Side-chain swaps in a nanobody designed against a DUF1858 protein

The starting design was a 118-residue nanobody (VHH), modelled against the face of a DUF1858 domain-containing protein from Aquificota. The target sequence may represent one domain of that protein. All structures were predictions, and effects on binding were computed from them, not measured.

Target sequence: MKGIELKTTIQQVLRKYPFTQRFFSSKSMYCNICSCKKHETIFQAAINYGHDPETFLKELKEFIKNNEKS

Starting design: QVQLVESGGGLVQPGGSLRLSCVDSRSVSSLYFRNWYRQAPGKERELVAALVTEDKANYADSVKGRFTISRDNAKNTVYLQMRDLKPEDTAVYYCNLKRKGYPGDSPWGQGTQVTVSS

Co-folded model of the target and the binder:
Amino acid sequence: MKGIELKTTIQQVLRKYPFTQRFFSSKSMYCNICSCKKHETIFQAAINYGHDPETFLKELKEFIKNNEKS
Amino acid sequence: QVQLVESGGGLVQPGGSLRLSCVDSRSVSSLYFRNWYRQAPGKERELVAALVTEDKANYADSVKGRFTISRDNAKNTVYLQMRDLKPEDTAVYYCNLKRKGYPGDSPWGQGTQVTVSS
């Protein structure tokens, strides 16, 4: 998760950590999985779906940390 | 359904300034993020500024330090103060409110054109 920032795209996150699809689904972000929305930054995606961007990023990083070594 | 009304766009020289306005009664509510987006020709709409709480704003890297989002609750208005404008800032600018905790779509206004050209 090092190098994941608000400017990082959803596509970049999904490429590096494919299991994060479950995190986005838990936030009802199904459209971010389709190719039409994957180039959105974490900043844009968070705001577009009604989430505080910095809280969203923190939760994503926690999810990655907890699932990376399963 | 209430439509946002954006205004304040225009033609400006590089290095110039503009202040955009967005009037909507929901802009004073703590239930909403207050946001500015822009769309250049042939590009997708991008978020440039978000007023997340009364005192906390986030910006796209491309505008950080040059653009300031703010509000005036007495006028139900959200502002985007743009300084040091560059040709790459040329776009239609849209105000949009997102309800916290809701993933639903918010309707878009018609936007206001900003053109930065010498």

Numbering runs sequentially along each chain and follows no antibody scheme. The binder used its framework and all three CDR loops to cover a helical stretch of the target around F43, I47 and Y49, along with the loop that follows. Binder F33, L47, A50 and K98 surrounded target I47. In the framework, Y37 hydrogen-bonded to target N48, E44 hydrogen-bonded to target H39, and D61 formed a salt bridge with target K7. CDR2 reached target D52, P53 and E54, while CDR3 met target Y49 and G50.

Each round was compared with the baseline, the best design up to that point. Swaps always refer to the binder.

Round 1. K98Q replaced a CDR3 lysine that lay against target I47 and N48. By the model's reckoning, the variant was a weaker binder than the baseline, and it had no reliable docked position. Glutamine is shorter and uncharged, so the position may need reach, positive charge or both.

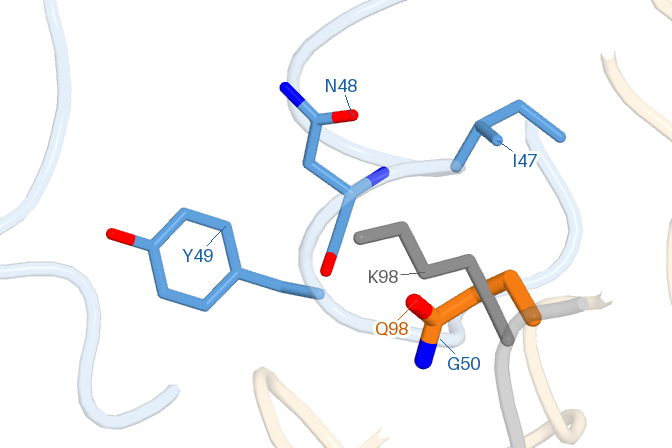
K98Q near target I47, N48, Y49 and G50, with the old side chain in gray, the new one in orange and target residues in blue. Each close-up shows one of several predicted models, with close polar atoms joined by dashes; the text counts only contacts that most of the models share.

Round 2. A50G/V52H changed CDR2, where A50 touched target F43 and I47, and V52 touched target D52 and P53. Carrying these swaps, the binder was predicted to bind worse, and its placement was uncertain. Either the loss of alanine's methyl group or the bulk of histidine could have disturbed the fit.

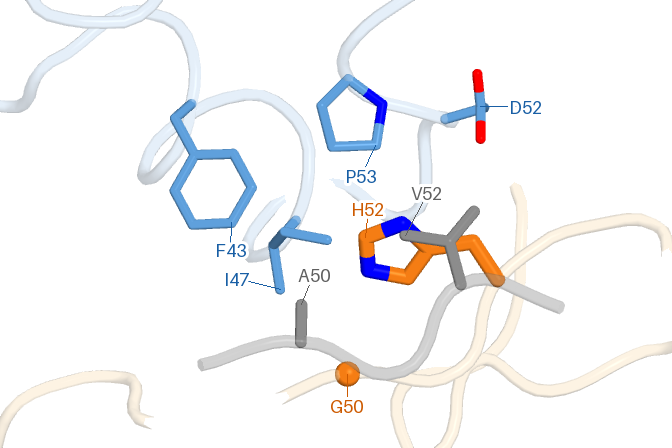
A50G and V52H beside target F43, I47, D52 and P53.

Round 3. N35E/A50F/K56R/G101R spanned all three loops. N35 had grazed target I47, and A50 had rested on target F43 and I47. K56 had formed a salt bridge with target D52 and touched target E54, while G101 had shared a backbone hydrogen bond with target G50. In silico, affinity declined. No dependable complex emerged, and the loss could not be assigned to any one swap.

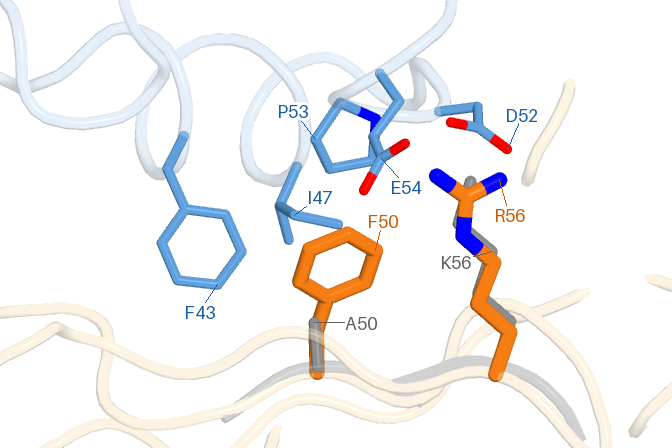
A50F and K56R near target F43, I47, D52, P53 and E54, with the variant overlaid on the earlier design's pose.

Round 4. V52A/K56I altered the valine against target D52 and P53 and the lysine against target D52 and E54. Put simply, the pair was expected to loosen the binder's hold. The model found no convincing arrangement. Isoleucine cannot form a salt bridge and alanine fills less space than valine, but these effects were not separated.

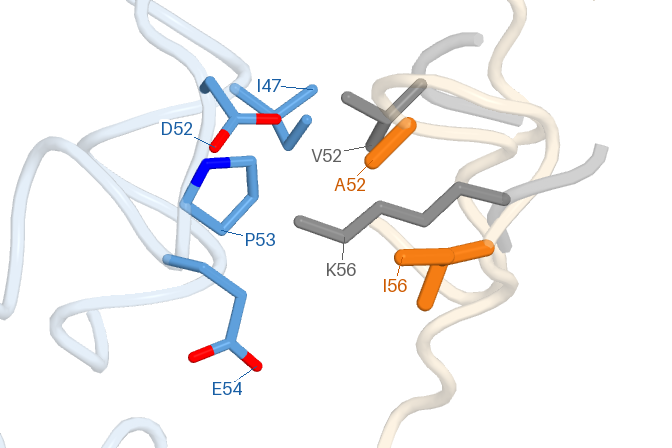
V52A and K56I beside target I47, D52, P53 and E54.

Round 5. Y59D/P103W replaced a tyrosine that brushed target F43 and a proline that lay on target Y49. The predicted call was reduced binding, without a well-defined pose. A new charge near an aromatic ring, or a large ring in place of a loop-stiffening proline, might have been responsible.

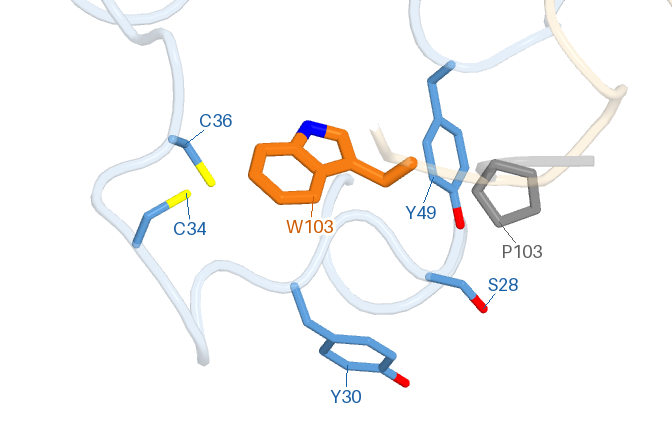
P103W near target S28, Y30, C34, C36 and Y49.

Round 6. G104P changed a CDR3 glycine in marginal contact with target N48. The model rated this variant a weaker binder and could not place it reliably. Proline restricts the backbone far more than glycine does, which may not have suited this particular design.

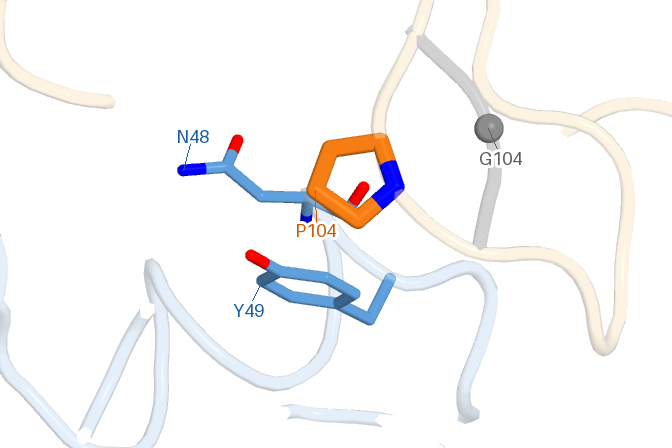
G104P near target N48 and Y49, with the variant superposed on the earlier design's pose.

Round 7. N58H/D105P replaced N58, which touched target F43 and hydrogen-bonded to target E54, and D105, which had no stable contact. With both swaps, the binder was expected to bind worse. Its position was unresolved, leaving it open whether the altered hydrogen-bonding group or the stiffer CDR3 was at fault.

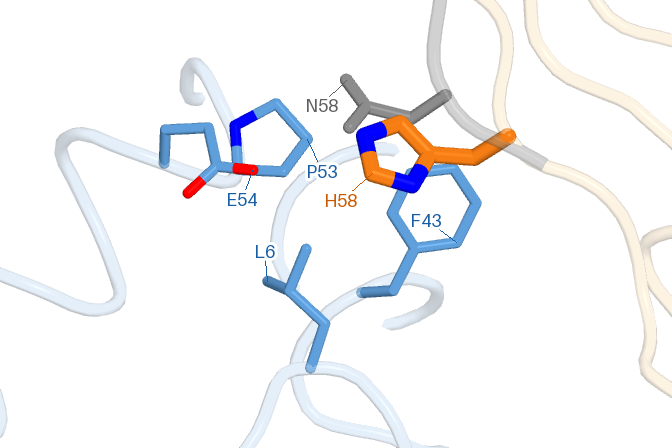
N58H among target L6, F43, P53 and E54.

Round 8. N58W changed only that asparagine, next to target F43 and E54. Computed affinity fell relative to the baseline, and no trustworthy pose was obtained. Tryptophan's broad double ring may have fitted poorly or failed to replace the hydrogen bond.

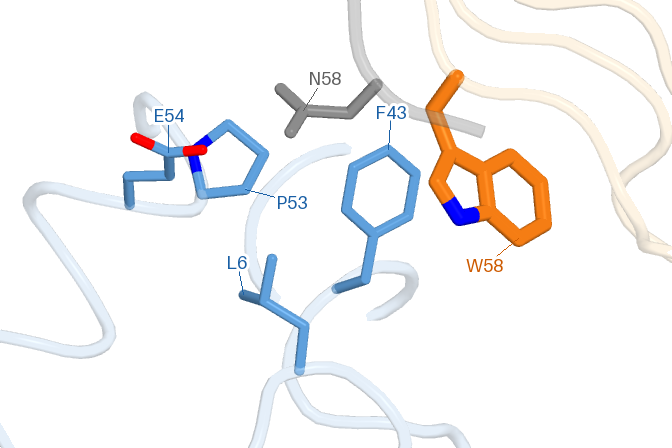
N58W among target L6, F43, P53 and E54.

Round 9. N35Y/Y59L exchanged residues that lightly touched target I47 and F43, respectively. The pair was predicted to make the binder stick less tightly, and the docking was uncertain. Tyrosine could have crowded target I47, although a cost from Y59L was equally possible.

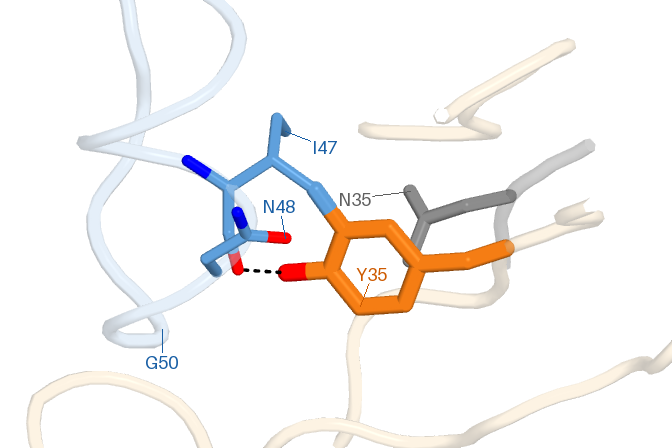
N35Y near target I47, N48 and G50.

Round 10. F33L/G101L replaced the CDR1 ring covering target I47, G50 and H51, and the glycine whose backbone bonded to target G50. The calculation indicated reduced binding and gave no secure placement. Losing the flat ring or glycine's backbone freedom could each have harmed the fit around target G50.

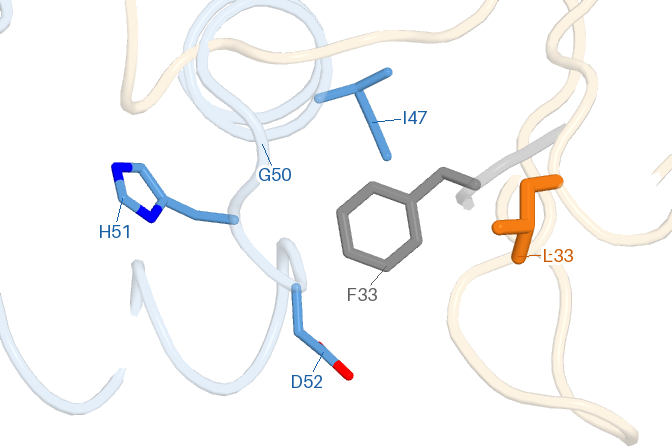
F33L near target I47, G50, H51 and D52, with the variant overlaid on the earlier design's pose.

Round 11. F33Y added a hydroxyl to the ring lying on target I47, G50 and H51. By the model's estimate, the variant was a weaker binder, again without a reliable pose. The site probably had little room, or no suitable partner, for the polar group.

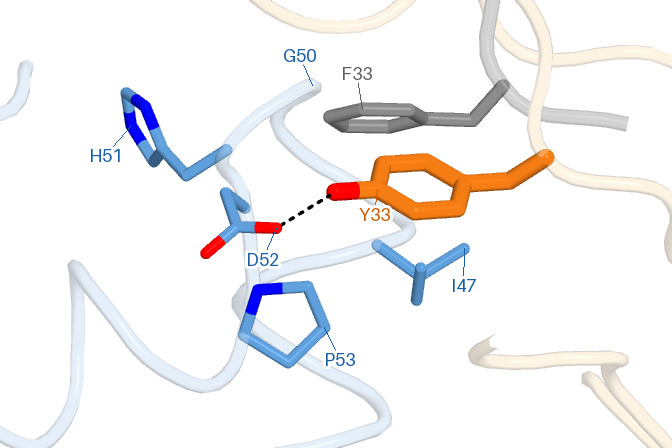
F33Y beside target I47, G50, H51, D52 and P53.

Round 12. Y102R replaced a CDR3 tyrosine that only skimmed target Y49. Carrying it, the binder was predicted to bind better, and the variant became the baseline. R102 made just light contact with target Y49 and G50, so the contacts did not explain the gain.

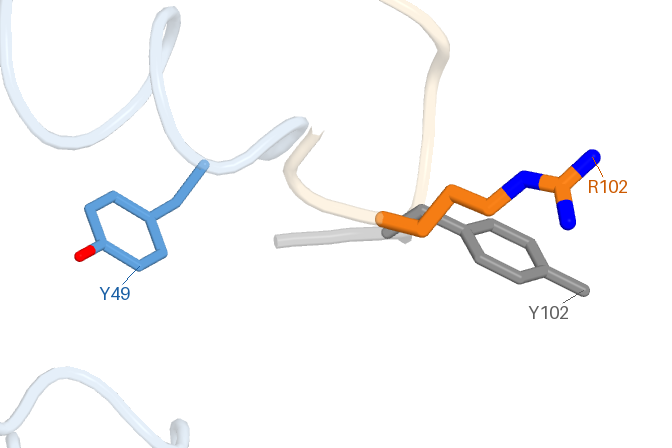
Y102R beside target Y49.

Round 13. A50F enlarged the alanine facing target F43 and I47, this time as a lone swap. In silico, affinity dropped sharply, and the binder could not be docked with confidence. Alanine already reached the target, so a phenyl ring probably could not be accommodated.

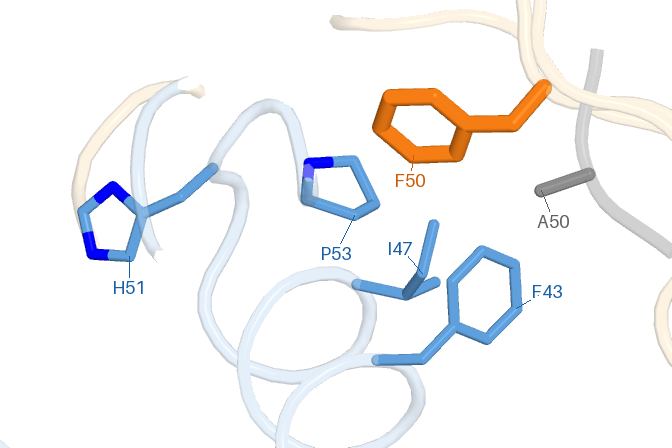
A50F near target F43, I47, H51 and P53.

Round 14. N35G/R99S shortened side chains that had slight contact with target I47 and G50, respectively. The pair was expected to weaken the binder's grip greatly, and no credible pose remained. Such faint contacts hardly explained so large a loss; either residue may have supported the binder's own shape.

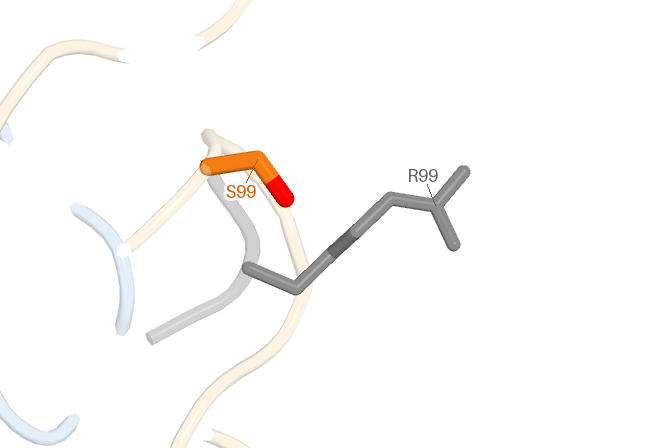
R99S, with no target residue close enough to be drawn.

Round 15. N58Y/G104P changed the asparagine against target F43 and E54, and a glycine that had no stable contact in this baseline. The predicted call was enhanced binding, and both swaps were carried forward. Y58 lay across target F43, D52, P53 and E54 and hydrogen-bonded to D52. P104 settled against target N48 and Y49, and R102 gained a backbone hydrogen bond to target Y49. Meanwhile, binder A50, V52 and K56 lost their packing against target F43, P53 and E54, respectively. Tyrosine plausibly combined ring coverage with a hydroxyl that histidine and tryptophan lacked. Neither swap was isolated here, however, and the contrast with round 6 suggested that the effect of P104 depended on the surrounding sequence.

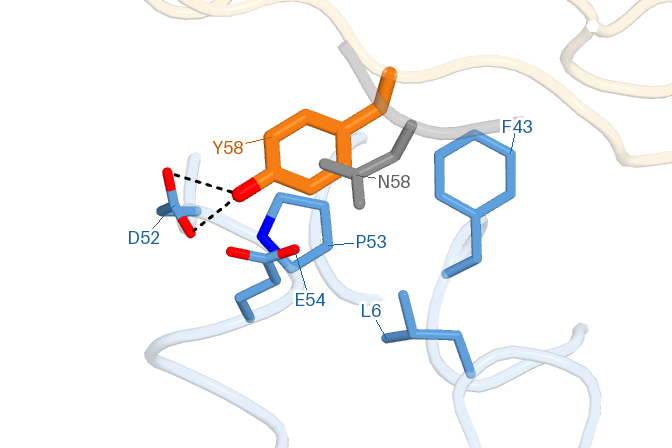
N58Y among target L6, F43, D52, P53 and E54.

Round 16. V52T/E54K/K100R/P104G came next. Binder V52 had brushed target I47, D52 and P53, and binder E54 had no stable contact. K100 had grazed target G50, and P104 had rested on target N48 and Y49. The model judged the variant about as good as the baseline, which was retained. R100 reached target H51 and Y58 gained target I47, while T52 only brushed target D52, and K54 and G104 made no steady contact. The K56 salt bridge to target D52, the G101 bond to target G50 and the packing of binder L47 on target Q44 disappeared. Gains and losses may have cancelled.

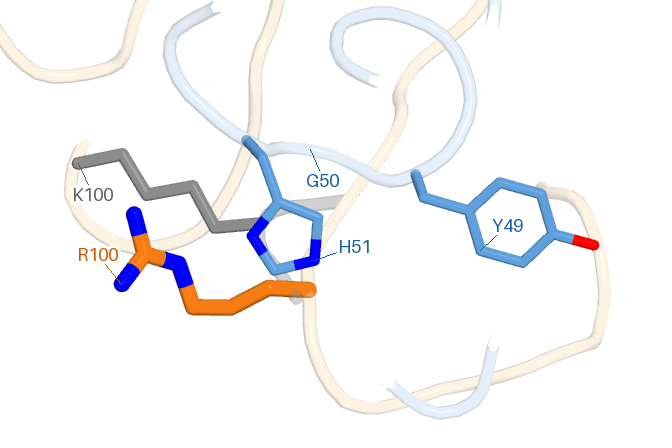
K100R near target Y49, G50 and H51.

Round 17. N35V/Y59F/K98R/K100R made fairly conservative changes. N35 now sat against target I47, and K98 against target I47 and N48, while Y59 and K100 lightly touched target F43 and G50, respectively. With these swaps, the binder was predicted to bind better, and it became the baseline. V35 kept the contact with target I47, and R98 kept only target N48. F59 still skimmed target F43, and R100 skimmed target Y49 and G50. Valine may have been a better partner for the nonpolar I47, and arginine preserved the length and charge lost in K98Q. The contacts changed little, though, and no single swap could be credited.

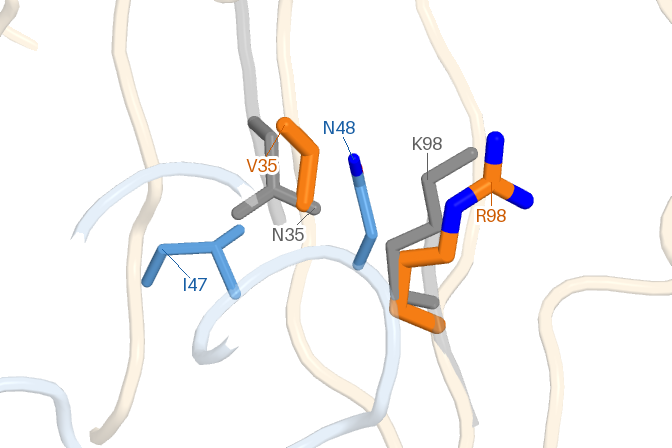
N35V and K98R beside target I47 and N48.

Round 18. T53K changed a CDR2 residue with no stable target contact. Computed affinity was on par with the baseline, so the swap was not kept. K53 likewise made no steady contact, consistent with a position facing away from the target. Binder F33 lost target I47, and the backbone bonds from G101 to target G50 and from R102 to target Y49 lapsed, with no evident net cost.

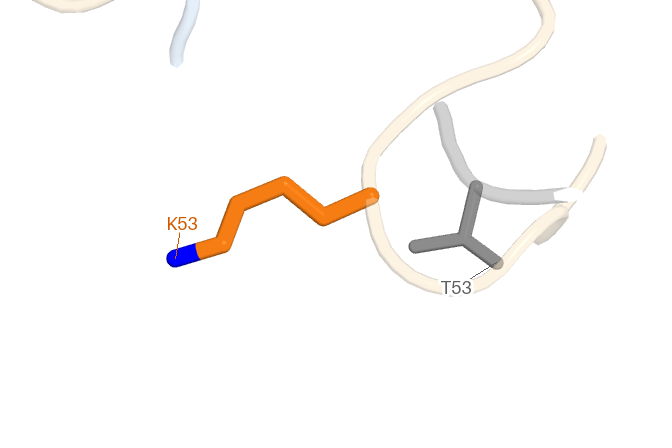
T53K, with no target residue near enough to be shown.

Round 19. R100F/P103G replaced an arginine that brushed target Y49 and G50 and a proline seated on target S28 and Y49. The pair was predicted to make the binder stick far less tightly. F100 reached target H51 and K56 gained packing on target D52, but G103 only grazed target N48 and Y49, and F33 lost target I47. Removing the proline may have cost both contact and loop rigidity, although R100F could also have contributed.

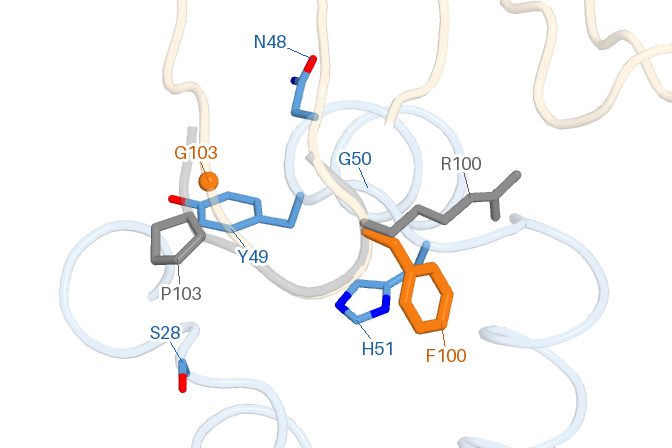
R100F and P103G near target S28, N48, Y49, G50 and H51.

The best design overall came from round 17 and carried N35V/N58Y/Y59F/K98R/K100R/Y102R/G104P. It was predicted to bind far better than the start, with moderate confidence in its modelled interface.

Final design: QVQLVESGGGLVQPGGSLRLSCVDSRSVSSLYFRVWYRQAPGKERELVAALVTEDKAYFADSVKGRFTISRDNAKNTVYLQMRDLKPEDTAVYYCNLRRRGRPPDSPWGQGTQVTVSS

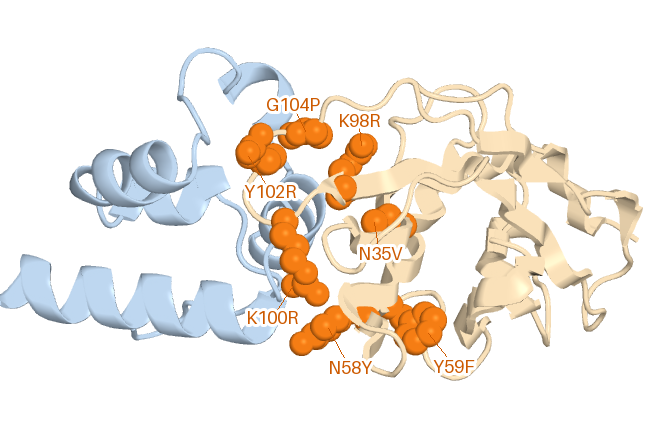
The whole final complex, with the target in pale blue, the binder in pale orange and side chains that differ from the start as orange spheres.

For this target, the predictions favored a close nonpolar fit around target F43 and I47. Binder F33, V35, L47 and A50 surrounded I47, with L47 also covering F43. Position 33 preferred phenylalanine to tyrosine, and position 50 needed to stay small. At the target's acidic edge, the favored arrangement paired binder K56 with D52 and E54, and had Y58 spanning F43 to E54 while hydrogen-bonding to D52. Framework Y37 and E44, which were never varied, supplied hydrogen bonds to target N48 and H39.

In CDR3, the predictions favored a long, positive side chain at 98, beside target N48, and arginine over tyrosine at 102. The backbone of G101 and R102 bonded to the target's Y49–G50 stretch, with P103 and P104 resting on Y49, although the value of P104 depended on context. Position 53 tolerated lysine without benefit. The swaps to avoid on their own evidence were A50F above all, then F33Y, N58W and K98Q. Changes at G101 or P103, and shortening of R99, appeared only in combinations predicted to bind worse, so they warrant caution without being individually implicated.